# Fitting an antibody to an arginine-rich WGR domain

An arginine projects from a helix of the target, a WGR domain-containing protein from Sulfuricurvum, and both chains of the starting antibody Fv meet around it. Structures and outcomes here all come from computation, and no binding has been measured.

Target: MFGRVTILYRTLNERERYYTIQLLPNLFGESMVIRTYGSTKKVKPTGEIREIYSNQADAQHSVEVLIASKCRRGYCPKPTQQ

Starting design: VH: QVQLQQSGPGLVKPSGTLSLTCAVSGASSIGRDDWSWVRQSPGRGLEWIGGIQDDGDIEYSPSLKSRVTMSVDQPKNQFSLHLTSVTAADTAVYYCARDEPGRLYWGQGTLVTVSS VL: DIQLTQSPSSLSVSVGDRVTITCRASQAIGNWLAWYQQKPGKAPKLLLYAASKLDSGVPSRFSGSGSGTDFTLTISSLQPEDFATYYCQHDGAQIFFGGGTKVEIK

Predicted starting complex, target first:
């Protein structure tokens, strides 16, 4: 599902980090899974990973597996309070 | 296809430091996946030592945390294990592994013997 | 901490036999369980992950089932190359392994 952004947070030793997963189309109709991560206290991300999938179903499955894996490793979504 | 090549000395003296390196080649890079170290001692089976996540965070097994460090050398596409104050109980085959969600793909293994 | 208990610890079987190995987790782990084959002097080789999914190139005689706490690896018709030790593994915040099951050909 294109356009969805998942943001996960983990706090370890008083340092909060974010991990963002986004599914976007490219110009050729392929699906990109973009992972961006860093410290919530810094402007620039620490890094970014891009992977291209030939079909949306495989990309969506990869996103679901990634979210489950990061949650098992201590990342969690935060409730929106606005 | 991702390949893992381990290197490091196979003999370490008691109280010394065990140091191993895993070189990654093929279609993957250090910053793309999670990586783990696992050891297998005679008669004790498989024991996870620690892991490096794709975001750079490192986690250690609680039982080894006080003696272990792991590091990444992104330009060389390598990650390393250091275990200090070794005893005979640390004699084992040490494996590096590519750590995908729910599964591991293993390197060839390095027997490290702790003996004087 | 999660403990994985494999049974049996060893078995002696003939070519063509159906082999069943179990792995029990001390608490529910969903389907986050993998199975490995290890031959003497070799690294473990992935067989199955997510309890039941075969890794690429693994023969279809290998299958897995279970969820929660009780998991099974089945070899439908044992081949001579299947003589090995088999391990289960859970991948959560930490990684845990079963104690292994040695499959010996009679």
């Amino acid at each position: 599902m294109f356009g969805r952004v998942t943001i996960l947070y983990r706090t370890l030793n008083e340092r909060e980090r974010y991990y963002t997963i986004q599914l976007l189309p490219n110009l050729f109709g392929e699906s990109m899974v973009i992972r961006t991560y860093g410290s919530t206290k810094k402007v620039k991300p620490t890094g970014e990973i891009r992977e291209i999938y030939s079909n949306q179903a495989d990309a969506q499955h990869s996103v679901e597996v990634l979210i489950a894996s990061k949650c098992r490793r201590g990342y969690c979504p935060k409730p929106t309070q606005q | 296809q991702v390949q893992l090549q381990q290197s490091g000395p196979g003999l370490v003296k008691p109280s010394g430091t065990l140091s191993l390196t895993c070189a990654v080649s093929g279609a993957s890079s250090i910053g793309r996946d999670d990586w783990s170290w696992v050891r297998q001692s005679p008669g004790r089976g498989l024991e996870w030592i620690g892991g490096i996540q794709d975001d750079g965070d490192i986690e250690y097994s609680p039982s080894l945390k006080s003696r272990v460090t792991m590091s990444v050398d992104q330009p060389k596409n390598q990650f390393s294990l250091h275990l200090t104050s070794v005893t005979a109980a640390d004699t084992a085959v040490y494996y590096c592994a590519r750590d995908e969600p729910g599964r591991l793909y293993w390197g060839q293994g390095t027997l490290v013997t702790v003996s004087s | 901490d999660i403990q994985l208990t494999q049974s049996p610890s060893s078995l002696s079987v003939s070519v063509g036999d159906r082999v069943t190995i179990t792995c029990r987790a001390s608490q529910a782990i969903g389907n986050w369980l993998a199975w490995y084959q290890q031959k003497p002097g070799k690294a473990p080789k992935l067989l199955l992950y997510a309890a039941s999914k075969l890794d690429s190139g693994v023969p279809s005689r290998f299958s897995g089932s279970g969820s929660g706490t009780d998991f099974t690896l089945t070899i439908s018709s044992l081949q001579p190359e299947d003589f090995a030790t088999y391990y289960c593994q859970h991948d959560g915040a930490q990684i845990f392994f079963g104690g292994g099951t040695k499959v010996e050909i009679k």

That arginine is Arg73, which shares its helix with Lys70 and Arg72. Neighbouring strands present Arg10, Arg15, Arg17 and Arg35 among Leu12, Tyr19 and Tyr37. Antibody residues are marked HC (heavy chain) or LC (light chain), and unmarked residues belong to the target. Numbering runs sequentially along each chain. Each round edits the incumbent, the best design so far, and is judged against it.

## Round 1

HC D54N and HC P101R together bring a predicted loss. In the incumbent, HC Asp54 of CDR-H2 forms salt bridges with Arg35 and Lys70 and hydrogen bonds to Tyr19, while HC Pro101 of CDR-H3 rests on Val65 and Ser69. The variant has no reliable pose to inspect. Removing an acid and adding a base plausibly both work against so positive a surface. The starting design stays.

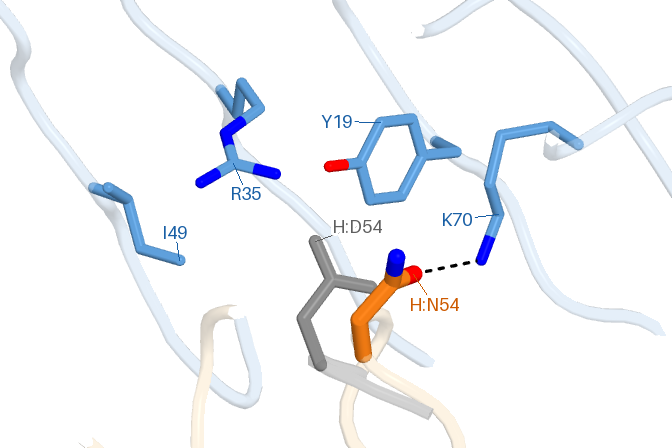
HC D54N beside Tyr19, Arg35, Ile49 and Lys70, with the old side chain gray, the new one orange and target residues blue. The close-ups each come from a single predicted structure, whose polar contacts are dashed; the discussion ignores those that don't recur across predictions.

## Round 2

With HC D34Y and LC G92P, predicted binding is essentially unchanged. HC Tyr34 in CDR-H1 lies against Arg73, where the aspartate made a salt bridge. LC Pro92 in CDR-L3 only grazes Arg72 and Arg73, as the glycine did. The pose shifts and contacts with Arg35, Ile49 and Val65 drop away, yet these changes carry no evident net cost. Neither edit is kept.

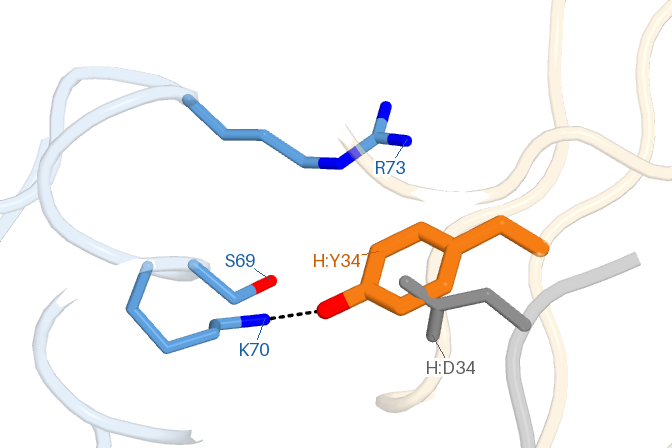
HC D34Y with Ser69, Lys70 and Arg73.

## Round 3

HC D99E makes no real difference to the prediction. The longer acid in CDR-H3 preserves the salt bridge with Arg73, so either length appears to serve. Elsewhere HC Asp57 settles against Arg17, while HC Glu59 loses its bridge to Arg10 and LC Asp91 its bridge to Arg73. The incumbent stands.

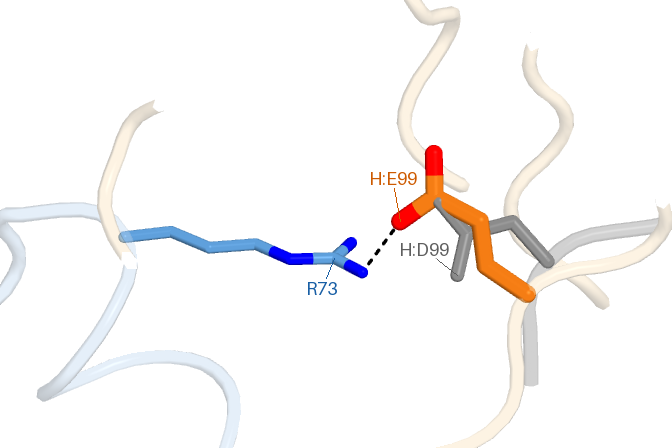
HC D99E next to Arg73.

## Round 4

HC D57E yields a predicted gain. The aspartate in CDR-H2 paired with Arg10 and Arg17, whereas the glutamate pairs with Arg15 and Arg17 and also lies along the Arg17 side chain. Its extra methylene probably supplies both reach and packing surface without giving up the charge. This design becomes the incumbent.

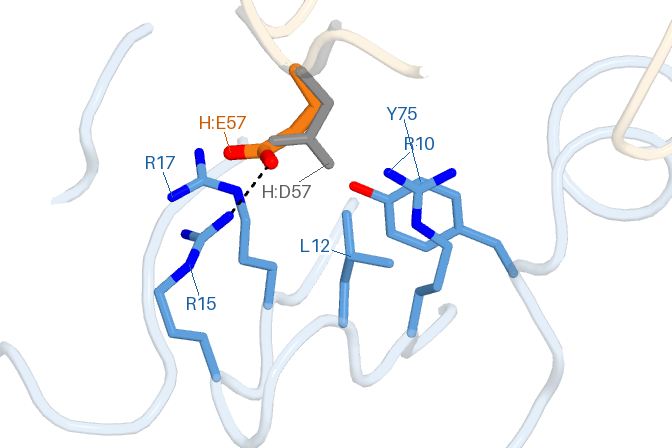
HC D57E among Arg10, Leu12, Arg15, Arg17 and Tyr75.

## Round 5

The pair HC E57D and HC E100H leaves the prediction about level. HC Asp57 returns to Arg10 and Arg17, and HC position 100 in CDR-H3 makes no lasting target contact with either side chain. HC Asp55 gains a backbone hydrogen bond to Arg17, while HC Asp34 loses a bridge to Lys70. Either the histidine compensates indirectly or glutamate's advantage is modest; the contacts do not say which. HC Glu57 stays.

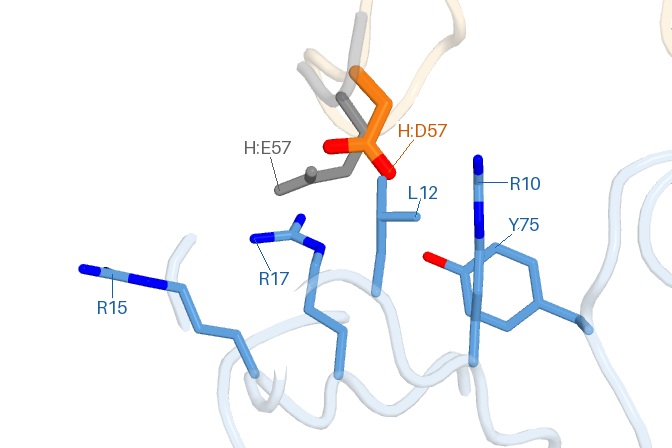
HC E57D among Arg10, Leu12, Arg15, Arg17 and Tyr75.

## Round 6

Combining HC Q53L with HC E57D gives a predicted loss. HC Gln53 in CDR-H2 had hydrogen bonded to Lys70 and leaned on Arg73, and the variant cannot be placed with confidence. Leucine's side chain offers no hydrogen bond to these charged neighbours, which may hurt, but the shorter acid at HC position 57 could share the blame. Both edits are dropped.

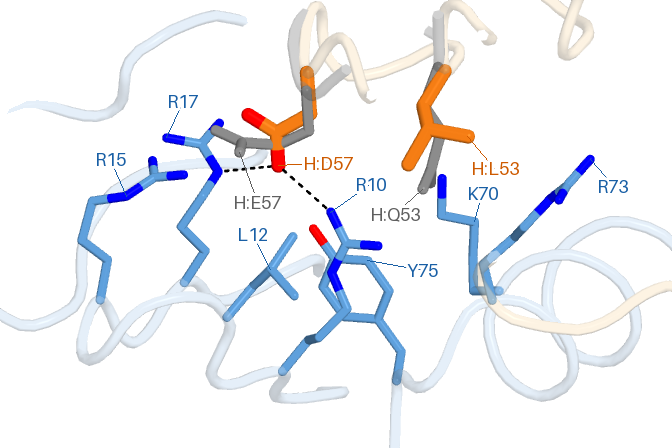
HC E57D and HC Q53L with Arg10, Arg15, Arg17, Lys70 and Arg73.

## Round 7

A predicted gain follows LC A93V and LC Q94Y, both in CDR-L3. LC Ala93 made a backbone-to-backbone hydrogen bond with Arg72, while the valine instead nestles against Leu12 and Arg73. LC Tyr94 brushes Leu12 and Asn13, where the glutamine had no steady partner. HC Asp55 also gains a salt bridge with Arg17, though HC Asp34 lets go of Lys70 and HC Pro101 of Val65. Covering the nonpolar Leu12 is a plausible benefit, but neither edit is tested alone. Both carry forward.

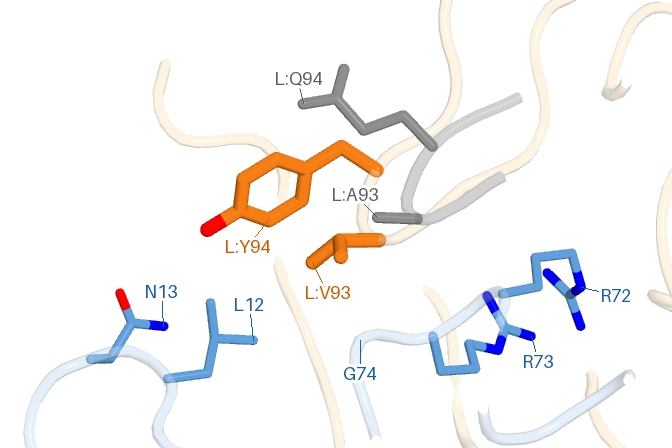
LC A93V and LC Q94Y near Leu12, Asn13, Arg72 and Arg73.

## Round 8

HC G31R, HC R32A, LC G30R and LC I95W jointly produce a predicted gain. In CDR-H1, HC Ala32 keeps the backbone hydrogen bond to Arg35 but gives up the arginine's contacts with Ile49 and the Arg50 backbone. HC Arg31 skims Ile49, as the glycine did. LC Arg30 in CDR-L1 finds no stable partner, and LC Trp95 newly reaches the edge of Arg73. These contacts do little to explain the result, which also shows that added positive charge is not always penalized. All four edits join the incumbent.

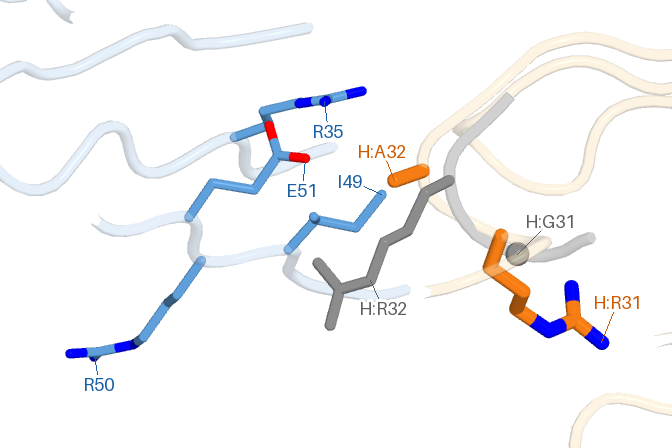
HC R32A and HC G31R by Arg35, Ile49, Arg50 and Glu51.

## Round 9

HC D99E with LC G92L causes a large predicted loss. The incumbent holds Arg73 through a salt bridge from HC Asp99 and a backbone hydrogen bond from LC Gly92, but the variant has no dependable pose. Since HC D99E was tolerated in round 3, suspicion falls on the leucine, which may crowd the loop as it now sits. The incumbent remains.

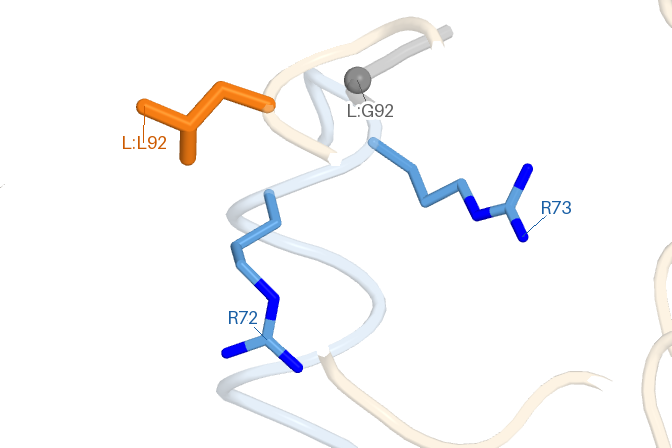
LC G92L beside Arg72 and Arg73.

## Round 10

The edits HC D55N and LC G92V lead to a predicted loss. In CDR-H2, HC Asn55 still sits against Tyr19 and Tyr37 and hydrogen bonds to Tyr75, but it lacks the aspartate's salt bridge with Arg17. LC Val92 loses the backbone bond to Arg73 and only grazes Arg72. HC Glu57 also swaps Arg15 for Arg10 and Tyr75, and LC Val93 leaves Leu12. The missing charge, the disturbed light-chain loop or both could be responsible. Neither edit is retained.

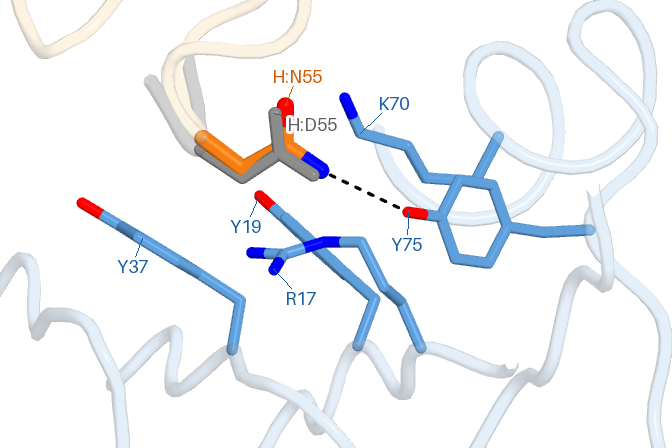
HC D55N with Arg17, Tyr19, Tyr37, Lys70 and Tyr75.

## Round 11

For HC D54S and HC D55Y, the result is a large predicted loss. The two aspartates had paired with Arg35, Lys70 and Arg17 while nestling among the target's tyrosines. Serine and tyrosine can hydrogen bond but offer no negative charge, a likely reason that no convincing pose emerges. The aspartates stay.

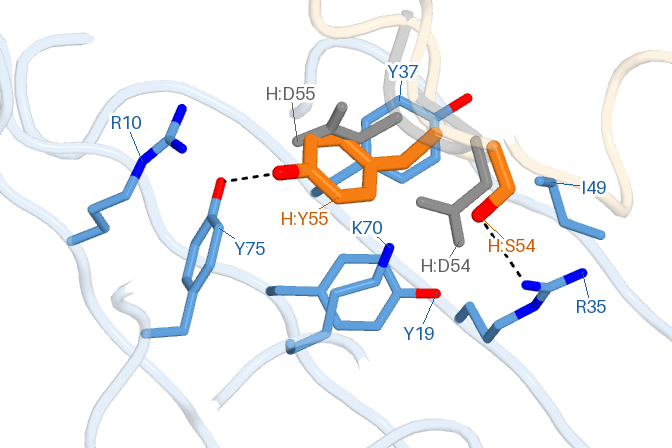
HC D55Y and HC D54S with Arg10, Tyr19, Arg35, Tyr37, Lys70 and Tyr75.

## Round 12

HC R31K, HC P101F, LC G92T and LC W95D add up to a predicted loss. Locally, each makes new contacts. HC Lys31 bonds to the Glu48 backbone, and HC Phe101 covers Val65 and Leu66 as well as the proline's Ser69. LC Thr92 bonds to the Arg72 backbone, and LC Asp95 forms a salt bridge with Arg73. Meanwhile CDR-H2 loses its links from HC Gln53 to Lys70, HC Asp55 to Arg17 and HC Glu57 to Arg15. A closer fit on the helix may come at that loop's expense. The set is discarded.

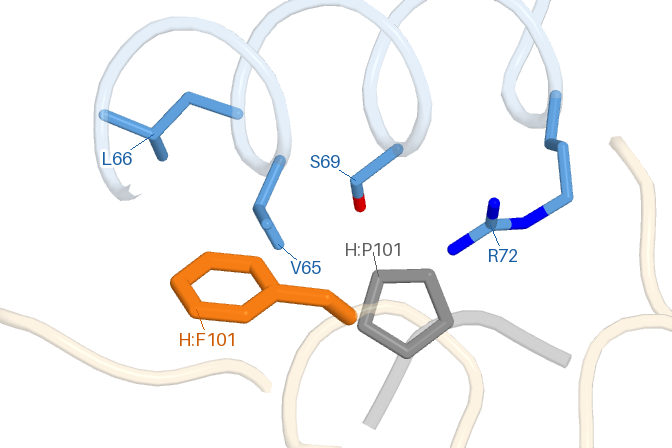
HC P101F against Val65, Leu66, Ser69 and Arg72.

## Round 13

Together, HC D34E and HC E59L deliver a predicted gain. HC Asp34 had come to make only glancing contact with Arg73, and the longer glutamate bridges both Lys70 and Arg73. HC Leu59 in CDR-H2 trades a salt bridge with Arg10 for nonpolar contact with Leu12. Arg10 is taken up by HC Gln53 and HC Asp55, which give up their hydrogen bond to Lys70 and salt bridge with Arg17, respectively. The charges thus appear to stay paired while Leu12 gains cover, though the credit cannot be divided. Both edits are adopted.

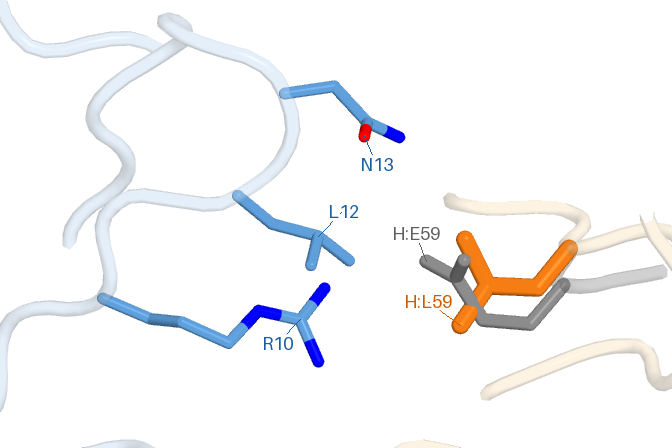
HC E59L near Arg10, Leu12 and Asn13.

## Round 14

A large predicted loss comes with HC R31M, HC D55I, HC G56V and LC G92Q. HC Asp55 had engaged Arg10, Arg17 and the tyrosine cluster, whereas the isoleucine merely brushes Thr46. HC Val56 presses on Arg17 and Thr46. HC Asp54 leaves Tyr19 and picks up Arg17, and HC Ala32 loses Arg35. HC Met31 stays peripheral and LC Gln92 keeps the backbone bond to Arg73, so the likeliest cause is branched, nonpolar side chains unseating CDR-H2. The incumbent holds.

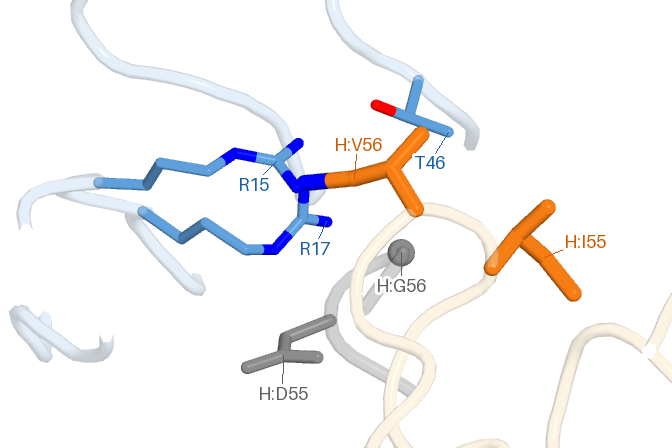
HC D55I and HC G56V with Arg15, Arg17 and Thr46, the old binder laid onto the new pose.

## Round 15

HC D54H, HC E57L, HC P101Y and LC G92A result in a large predicted loss. HC His54 still touches Tyr19 but loses the hydrogen bond to it and the salt bridges with Arg35 and Lys70. HC Leu57 only skirts Arg10 and Arg17, without the glutamate's charge pairing. HC Tyr101 lies on Val65 and Ser69, and LC Ala92 keeps the backbone bond to Arg73. Stripping acids from CDR-H2 is the most plausible explanation. None of these edits survives.

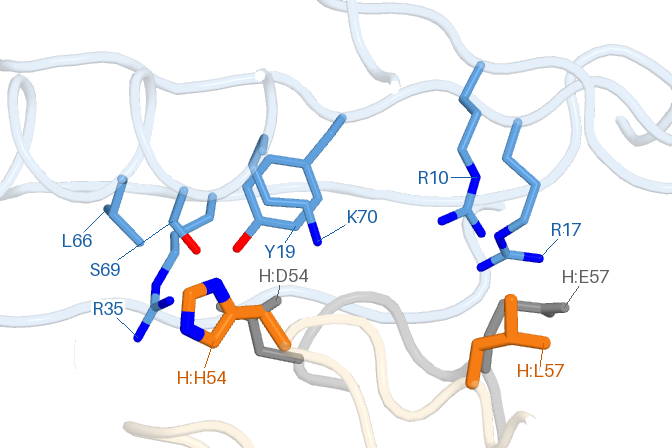
HC D54H and HC E57L with Arg10, Arg17, Tyr19, Arg35 and Lys70.

## Round 16

With HC D54R, HC D55I, LC G92W and LC V93Y, the predicted loss is large. The edits put a positive charge where an acid met Arg35 and Lys70, remove the acid that met Arg10, and add bulk where CDR-L3 met Arg73 and Leu12. No trustworthy pose results, so repulsion and crowding remain inferences. The incumbent is unchanged.

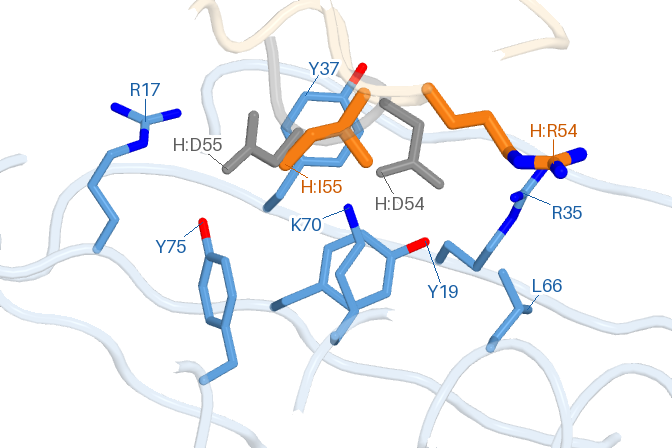
HC D55I and HC D54R with Arg17, Tyr19, Arg35, Tyr37, Lys70 and Tyr75.

## What this target wants

The best design is the one from round 13, with a confidently modelled interface and a large predicted gain over the start. It carries HC G31R, R32A, D34E, D57E and E59L, along with LC G30R, A93V, Q94Y and I95W.

Final design: VH: QVQLQQSGPGLVKPSGTLSLTCAVSGASSIRADEWSWVRQSPGRGLEWIGGIQDDGEILYSPSLKSRVTMSVDQPKNQFSLHLTSVTAADTAVYYCARDEPGRLYWGQGTLVTVSS VL: DIQLTQSPSSLSVSVGDRVTITCRASQAIRNWLAWYQQKPGKAPKLLLYAASKLDSGVPSRFSGSGSGTDFTLTISSLQPEDFATYYCQHDGVYWFFGGGTKVEIK

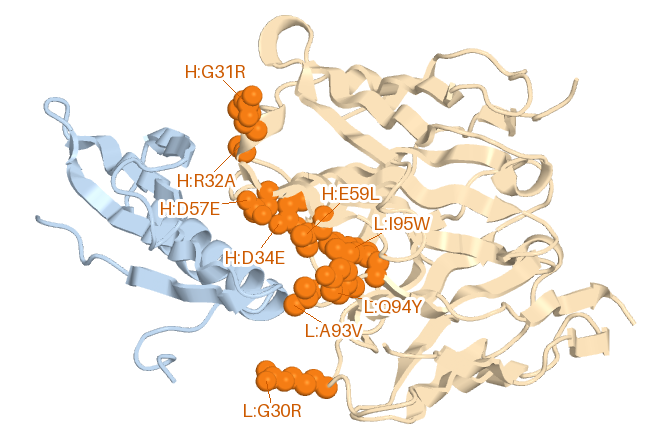
The final complex, with the target pale blue, the binder pale orange and side chains that differ from the start as orange spheres.

The predictions favor an acidic CDR-H2. HC Asp54 serves Arg35, Lys70 and Tyr19, HC Asp55 sits between Arg10 and the tyrosines, and HC Glu57 reaches Arg15 and Arg17. Every round that replaces one of these with a non-acidic residue gives a predicted loss, although other edits always come along.

On the helix, the favored design surrounds Lys70, Arg72 and Arg73 with the acids HC Glu34, HC Asp99 and LC Asp91, while LC Trp32 and LC Trp95 lie against the arginines. Leu12 is the place for nonpolar side chains, supplied by HC Leu59 and LC Val93.

The predictions argue against neutralizing or reversing the CDR-H2 charges. More tentatively, they favor keeping HC Gln53 polar and avoiding bulk at HC Pro101 and LC Gly92, though proline at the latter was tolerated early on. New contacts on the helix appear to be a poor trade if CDR-H2 loses its hold.